# A nanobody against the helix and strand surface of an L7ae-like protein

A tyrosine on a β-strand offers both an aromatic ring and hydrogen-bonding groups at this site on the target, the 50S ribosomal protein L7ae-like protein from Clostridiaceae. Nearby are a helix bearing leucine, lysine and glutamate, and a loop with an accessible backbone. All structures and binding effects described here are computed, and none has been measured.

Target sequence: MTDRLEGKKVVGLKQSIKAIRNNMDKKIYLAKDCDGKILKQIEDAADGRTLENIVYVDTMKELGTLCGIDVGATIAVVLHEQE

Starting nanobody: QVQLQESGGGLVQAGGSLRLSCAASGRTSSIDIYGWYRQAPGKEREFVATIILRVIVHYADSVKGRFTISRDNAKNTVYLQMNSLKPEDTAVYYCAAASLADIGGPPFSASAMAYWGQGTQVTVSS

The two are predicted to dock like this:
Amino acid sequence: MTDRLEGKKVVGLKQSIKAIRNNMDKKIYLAKDCDGKILKQIEDAADGRTLENIVYVDTMKELGTLCGIDVGATIAVVLHEQE
Amino acid sequence: QVQLQESGGGLVQAGGSLRLSCAASGRTSSIDIYGWYRQAPGKEREFVATIILRVIVHYADSVKGRFTISRDNAKNTVYLQMNSLKPEDTAVYYCAAASLADIGGPPFSASAMAYWGQGTQVTVSS
Repeated sequence: MTDRLEGKKVVGLKQSIKAIRNNMDKKIYLAKDCDGKILKQIEDAADGRTLENIVYVDTMKELGTLCGIDVGATIAVVLHEQE
Repeated sequence: QVQLQESGGGLVQAGGSLRLSCAASGRTSSIDIYGWYRQAPGKEREFVATIILRVIVHYADSVKGRFTISRDNAKNTVYLQMNSLKPEDTAVYYCAAASLADIGGPPFSASAMAYWGQGTQVTVSS
């Protein structure tokens, strides 16, 4: 059973990098068929922080479906909740 | 063009620890992915851990919480800290490396790795 991602999230590279840079990434979803340069941008945004919560989704199309959009998604980030 | 040399293997009792090292030399500036794989006699080589770039790490379920992969870019060396060792961890451990630019695919597959070390034996006695 495949449900959409729940909770507050951002979709797409620019918003996801911003979230990672601000340590707001509760969970990172990355499409396996994305450009390898995406991984370097994620690393740069982490600024030395180890990333162990990445969930890989087989394709950008599948990740788009999980995000509830009609197009593919390279990356999505589920955000930490406000207190 | 990249040479990998493992070290740090040996005999250890169950519950013990070992730290493996993988020294990379040659044209290493393009290497983005390092991994550890292991092979017991009569079995296929299996994934243990990978580090992508500097901070992105993944582990096989059988080693999560016990093994830690890390990298020292200044020394071109990758480490595998192995704690709480079990007899089933007995195997030849191989270091492997690849470039993201060359493979473009999943970073965990052994078939995606371009360079391999000669292996170092780890034996865990009960």

Residues are numbered sequentially along each chain, without an antibody numbering scheme. In the starting model, the nanobody's CDR2 lies against target helix residues L39, K40 and E43, follows the target loop from G48 to E52, and reaches the tyrosine, Y56. From CDR3, L100 meets target L39 and F108 meets target Y56. Every substitution is in the nanobody, and each design is made from and compared with the current lead, the best design up to that point.

## CDR2 along the target loop

With V57A/H58N/A101E, the nanobody is expected to be a weaker binder than the starting design. In the lead, binder V57 rests on target T50 and E52 and shares a backbone hydrogen bond with target L51, while binder H58 hydrogen-bonds to target Y56. A101, in CDR3, has no consistent partner. The variant cannot be placed reliably, so its contacts are unknown. Alanine may cover the loop less well, but no substitution can be singled out, and the starting design remains the lead.

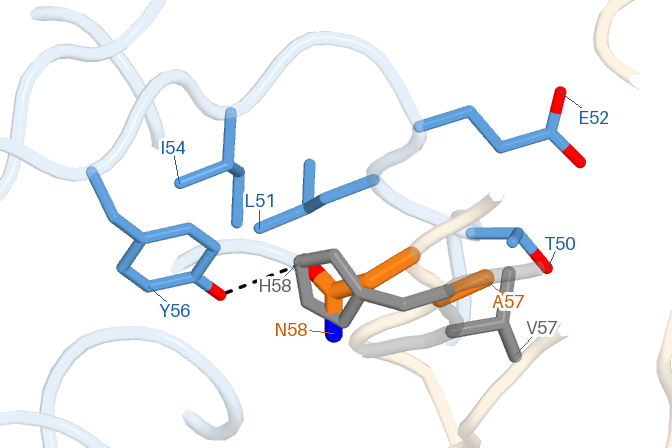
V57A/H58N near target T50, L51, E52 and Y56, with old side chains in gray, new ones in orange and target residues in blue. The close-ups each come from a single predicted structure, whose polar contacts are dashed; some don't hold up in repeat predictions, and the text doesn't count them.

V55N leaves predicted binding about the same. Binder V55 lies against target E43, G48, R49 and T50. Asparagine keeps only R49 among these, but hydrogen-bonds to its backbone and preserves the main-chain bond to target L51. The new polar interaction plausibly offsets the lost packing. The substitution is not retained.

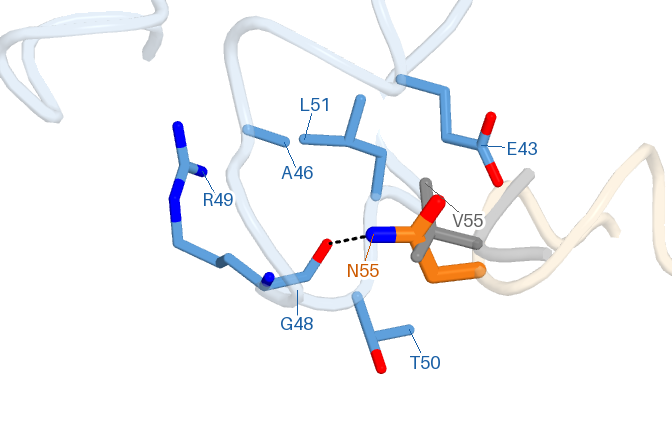
V55N with target E43 and the loop from G48 to L51.

The design V55L/V57L/G105R is expected to be a stronger binder and becomes the current lead. Binder L55 gives up target T50, keeps E43, G48 and R49, and adds a hydrogen bond from its backbone to E43. Binder L57 covers target T50 and E52 as valine did, and both leucines stay paired with the backbone of target L51. In CDR3, R105 grazes target K32, where glycine had no steady contact. The longer leucines may fit the loop better, although their effect cannot be separated from the arginine's.

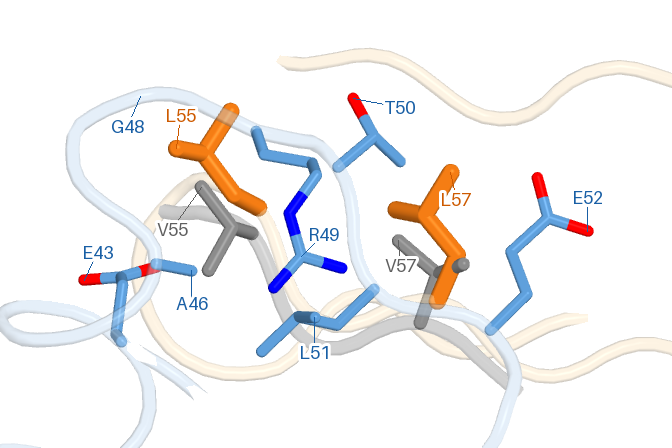
V55L/V57L beside target E43 and residues G48 to E52.

A weaker binder is expected from L55E, so leucine stays. The glutamate preserves the backbone bonds to target E43 and L51, but exchanges packing against E43, G48 and R49 for contact and a hydrogen bond with T50. Binder I56 also loses target L39. Since neutral asparagine is tolerated in place of valine here, the cost may come less from polarity than from a negative charge near target E43.

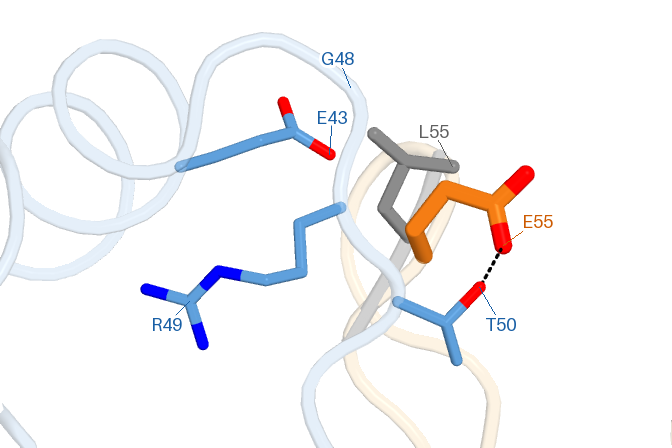
L55E with target E43, G48, R49 and T50.

L57N/H58L/G104D is expected to be a far weaker binder and is discarded. It puts an amide where binder L57 covers target T50 and E52, removes the polar side chain facing target Y56, and adds an acid at a CDR3 glycine with no regular contact. Any of these could be disruptive, but the model settles on no dependable arrangement that would show which.

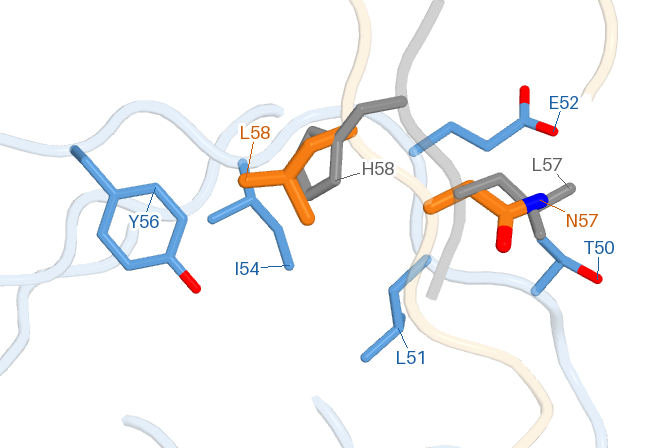
L57N/H58L near target T50, E52, I54 and Y56.

## Between the target helix and tyrosine

No appreciable change in binding is expected from I52V. At the edge of the interface, CDR2 residue I52 brushes target L39, E43 and Y56. Valine, shorter by one carbon, still brushes L39 and E43. The faint tyrosine contact apparently matters little in this lead, which keeps isoleucine.

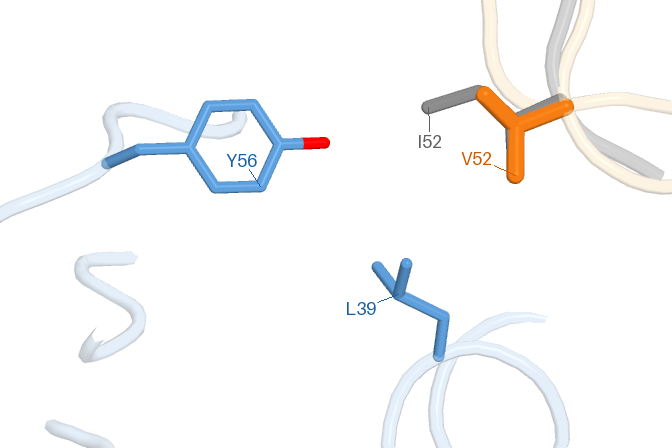
I52V with target L39 and Y56.

P106L is expected to make the nanobody a stronger binder and is carried forward. The CDR3 proline sits against target K32, whereas leucine makes light contact across target K32, L39 and Y56. Binder L100 also gains contact with G36 in the target helix. A longer hydrophobic side chain, without the constraint of the proline ring, may let CDR3 settle over more of the site.

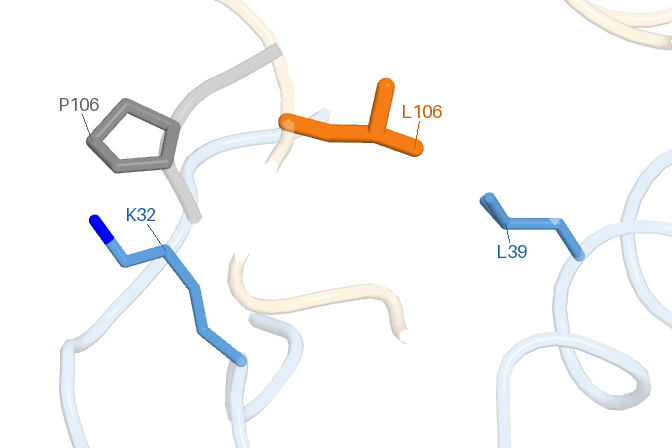
P106L beside target K32 and L39.

H58N, now on its own, is expected to give a stronger binder and joins the current lead. Binder H58 lies against target I54 and Y56 and hydrogen-bonds to the tyrosine. Asparagine keeps both the packing and the bond with Y56 but no longer reaches target I54, which binder I56 also loses. The contacts do not explain the gain. The result does suggest that H58N was not by itself the problem in V57A/H58N/A101E, though the surrounding sequence differs.

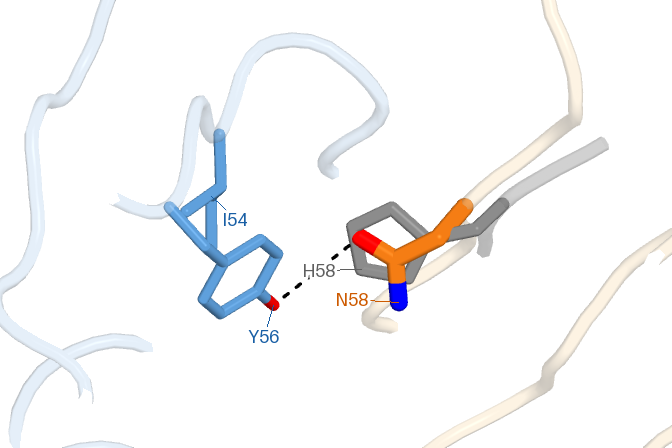
H58N with target I54 and Y56.

## CDR2 where the helix meets the loop

For I56G, the expectation is a weaker binder, and the lead is unchanged. Binder I56 spans target L39 and L51, while glycine only skims L51. The nanobody shifts: its I52 loses target L39, and its L53 loses target L39 and K40. Binder R54 gains a salt bridge to target E43 and a backbone bond to target L51, but binder D32 comes close to the like charge of E43. The isoleucine therefore seems to hold CDR2 in position against the helix.

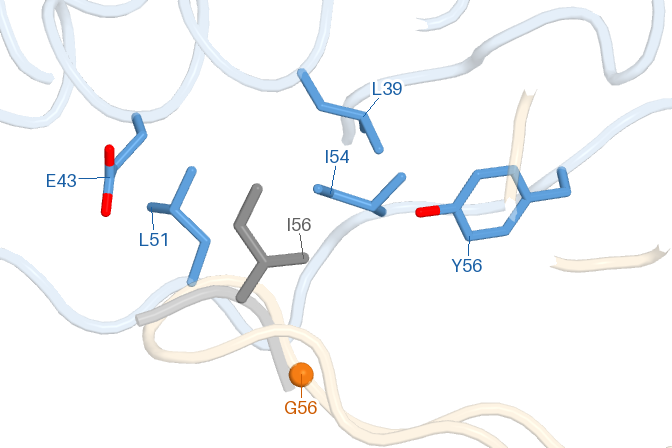
I56G among target L39, E43, L51, I54 and Y56.

The design I52V/I103L/G104P is expected to be a weaker binder and is set aside. In the current lead, binder I52 now packs against target L39, and valine reduces this to glancing contact with L39 and E43. In CDR3, neither residue at position 103 engages the target consistently, and P104 loses the glycine's faint contact with target C34. Looser packing on the helix or an altered CDR3 shape could be responsible.

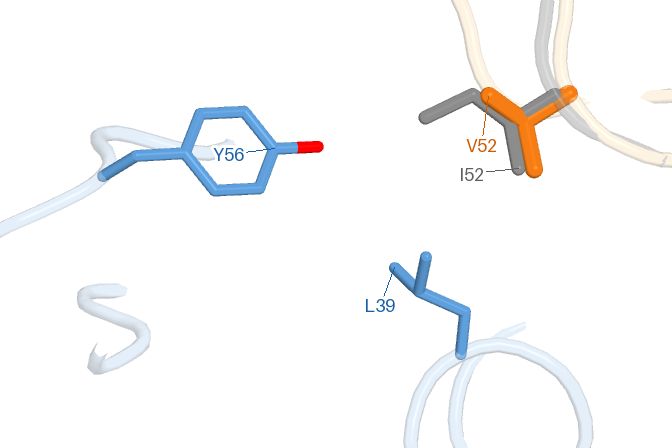
The I52V substitution of this design, with target L39 and Y56.

A far weaker binder is expected from L53T/L55H/I56T. The lead's L53 covers target L39, K40 and E43, its L55 lies on target E43, G48 and R49, and its I56 bridges target L39 and L51. With all of them made more polar, no convincing complex emerges. Loss of hydrophobic surface is a likely cause, though each position's share is unknown. None of the substitutions is kept.

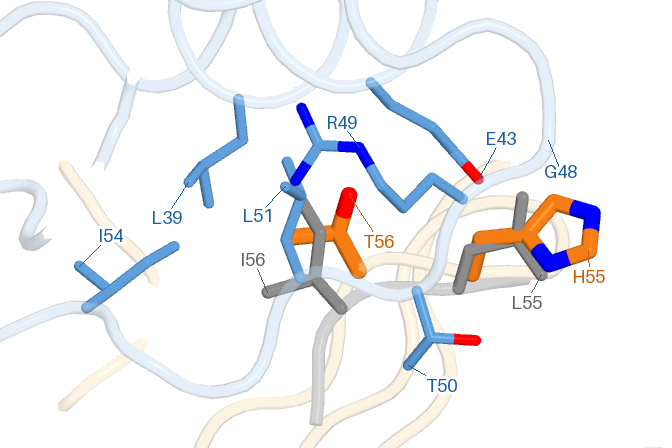
L55H/I56T near target L39, E43 and the loop from G48 to L51.

With L55Y/I56F/Y59F, the nanobody is expected to be a much weaker binder, so the lead stands. Binder Y55 reproduces the leucine's contacts, and F59 grazes target E52 as tyrosine did. Binder F56 keeps target L39 and L51 and adds I42, E43 and I54. Touching more residues need not mean a better fit: the aromatic rings may crowd a space suited to aliphatic side chains, although the contacts alone do not establish this.

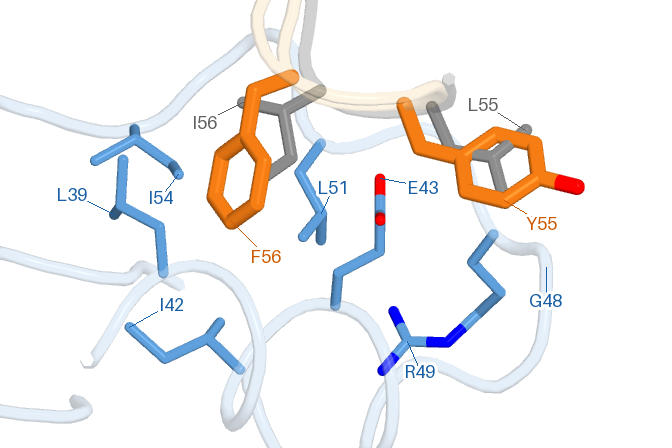
L55Y/I56F with target L39, I42, E43, R49, L51 and I54.

I56R is expected to be a far weaker binder and is not adopted. The isoleucine contacts target L39 and L51, and the arginine variant has no trustworthy placement. A long, charged side chain is probably costly to bury between these leucines. Together with I56G, this suggests that the position needs both some bulk and hydrophobic character.

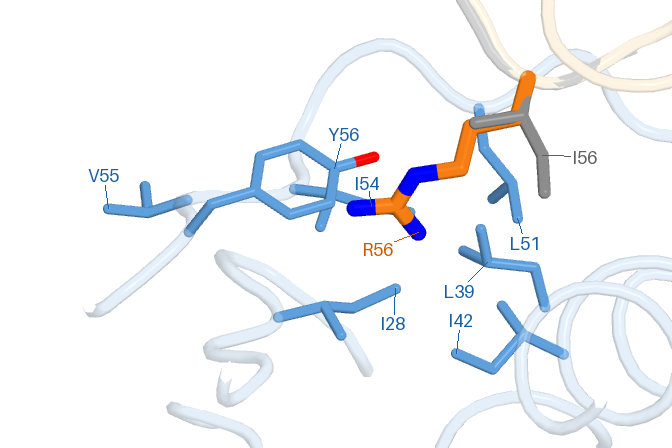
The I56R variant laid onto the earlier design's pose, with target L39, I42, L51, I54 and Y56.

## CDR3 and the flanking target loops

G104P alone is expected to bind about as well as the current lead and is not retained. A faint contact with target C34 gives way to one with target K32, and binder R105 forms a salt bridge with target D58, without a net benefit. This makes proline an unlikely sole cause of the loss in I52V/I103L/G104P, leaving the other substitutions or their combination.

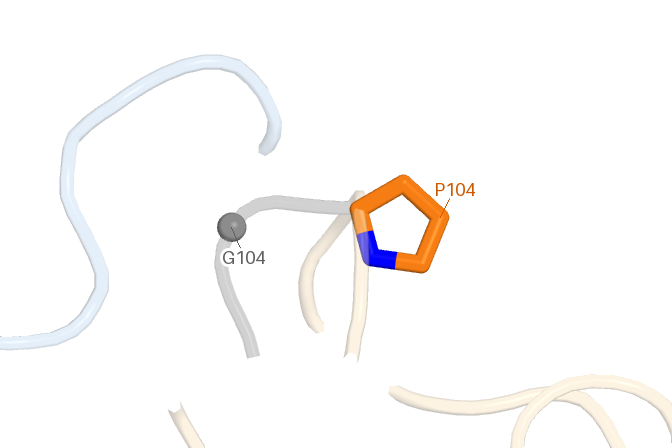
G104P with the old binder laid onto the new pose and no target residue near enough to draw.

L55N/L57A/G104P is expected to yield a far weaker binder and is dropped. Binder N55 hydrogen-bonds to the backbone of target R49, but loses target G48 and the backbone bond to target E43. Binder A57 no longer covers target T50 and E52, and binder I56 loses target L51. Main-chain pairing with L51 survives, binder R54 gains packing on target E43, and binder R105 bridges to target D58. Because N55 and P104 are each tolerated in other designs, suspicion falls on the alanine or on a cumulative loss of packing along the loop.

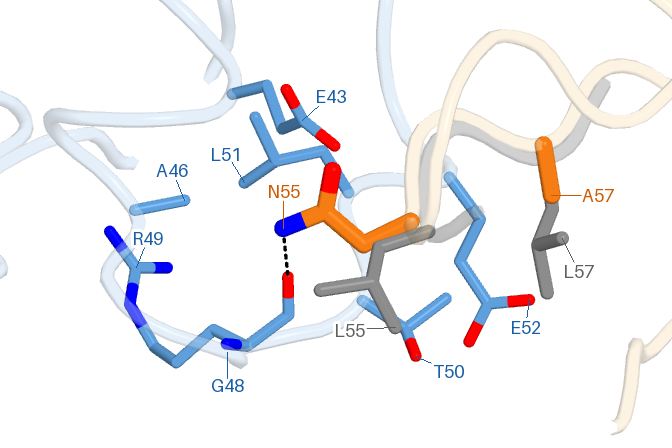
L55N/L57A beside target E43 and residues G48 to E52.

The P107D design is expected to be a stronger binder and becomes the current lead. Binder P107 only brushes target K32, and aspartate has no persistent target contact, but binder R105 gains the salt bridge to target D58. That bridge also appears with G104P, which brings no gain, so it is not a sufficient explanation. Replacing proline may let CDR3 adopt a more favorable shape, or the acid may complement target K32 from a distance.

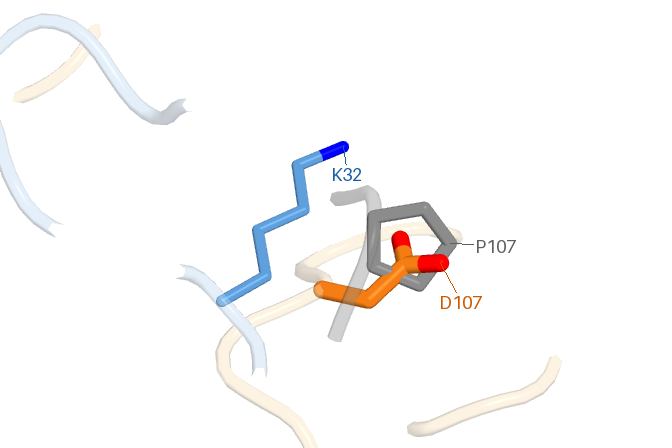
P107D with target K32.

## CDR2 on the helix face

Predicted binding is essentially unchanged by L53F, and leucine is kept. Both side chains lie against target L39, K40 and E43. This part of the helix seems to accept either an aliphatic or an aromatic cover, with no advantage for the ring.

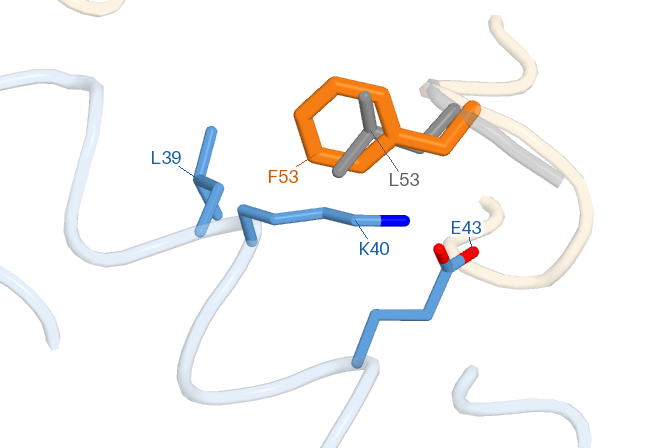
L53F against target L39, K40 and E43.

R54Y is expected to be a comparable binder to the current lead and is not carried forward. With either residue, binder position 54 hydrogen-bonds to target E43 through its backbone. A main-chain interaction would explain why the positive charge appears dispensable even beside a glutamate.

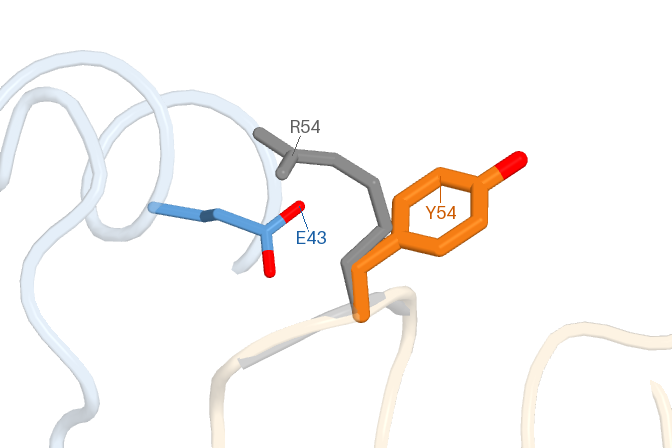
R54Y with target E43.

## The interface as a whole

The best design overall carries V55L/V57L/H58N/G105R/P106L/P107D. It is expected to be a far stronger binder than the starting nanobody, and its interface is predicted with confidence.

Final nanobody: QVQLQESGGGLVQAGGSLRLSCAASGRTSSIDIYGWYRQAPGKEREFVATIILRLILNYADSVKGRFTISRDNAKNTVYLQMNSLKPEDTAVYYCAAASLADIGRLDFSASAMAYWGQGTQVTVSS

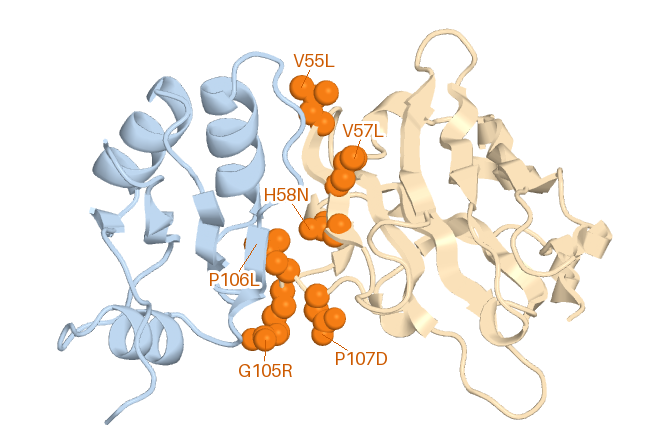
The whole final complex, with the target in pale blue, the binder in pale orange and side chains that differ from the start as orange spheres.

The predictions favor a largely aliphatic CDR2 whose backbone bonds to target L51 from positions 55 and 57, and to target E43 from positions 54 and 55. The clearest side-chain preference is isoleucine at binder position 56, between target L39 and L51. Leucines suit binder positions 55 and 57, although they were introduced together with R105. Binder I52 and a leucine or phenylalanine at 53 cover the helix, while position 54 accepts arginine or tyrosine. Facing target Y56, asparagine is preferred to histidine at binder position 58.

In CDR3, the models favor leucine at 106, which in the final complex contacts target L30, K32, L39 and Y56 and pairs with the backbone of K32. Binder R105 rests on target K32 and forms a salt bridge with target D58, binder F108 lies against target Y56, and aspartate at 107 appears to help indirectly.

The predictions disfavor glycine or arginine at binder position 56 and glutamate at 55. On the less specific evidence of combined substitutions, they also argue against a small or polar residue at 57, aromatic rings at both 55 and 56, and making several hydrophobic CDR2 positions polar at once. In these models, an added hydrogen bond or salt bridge does not make up for lost packing around binder position 56.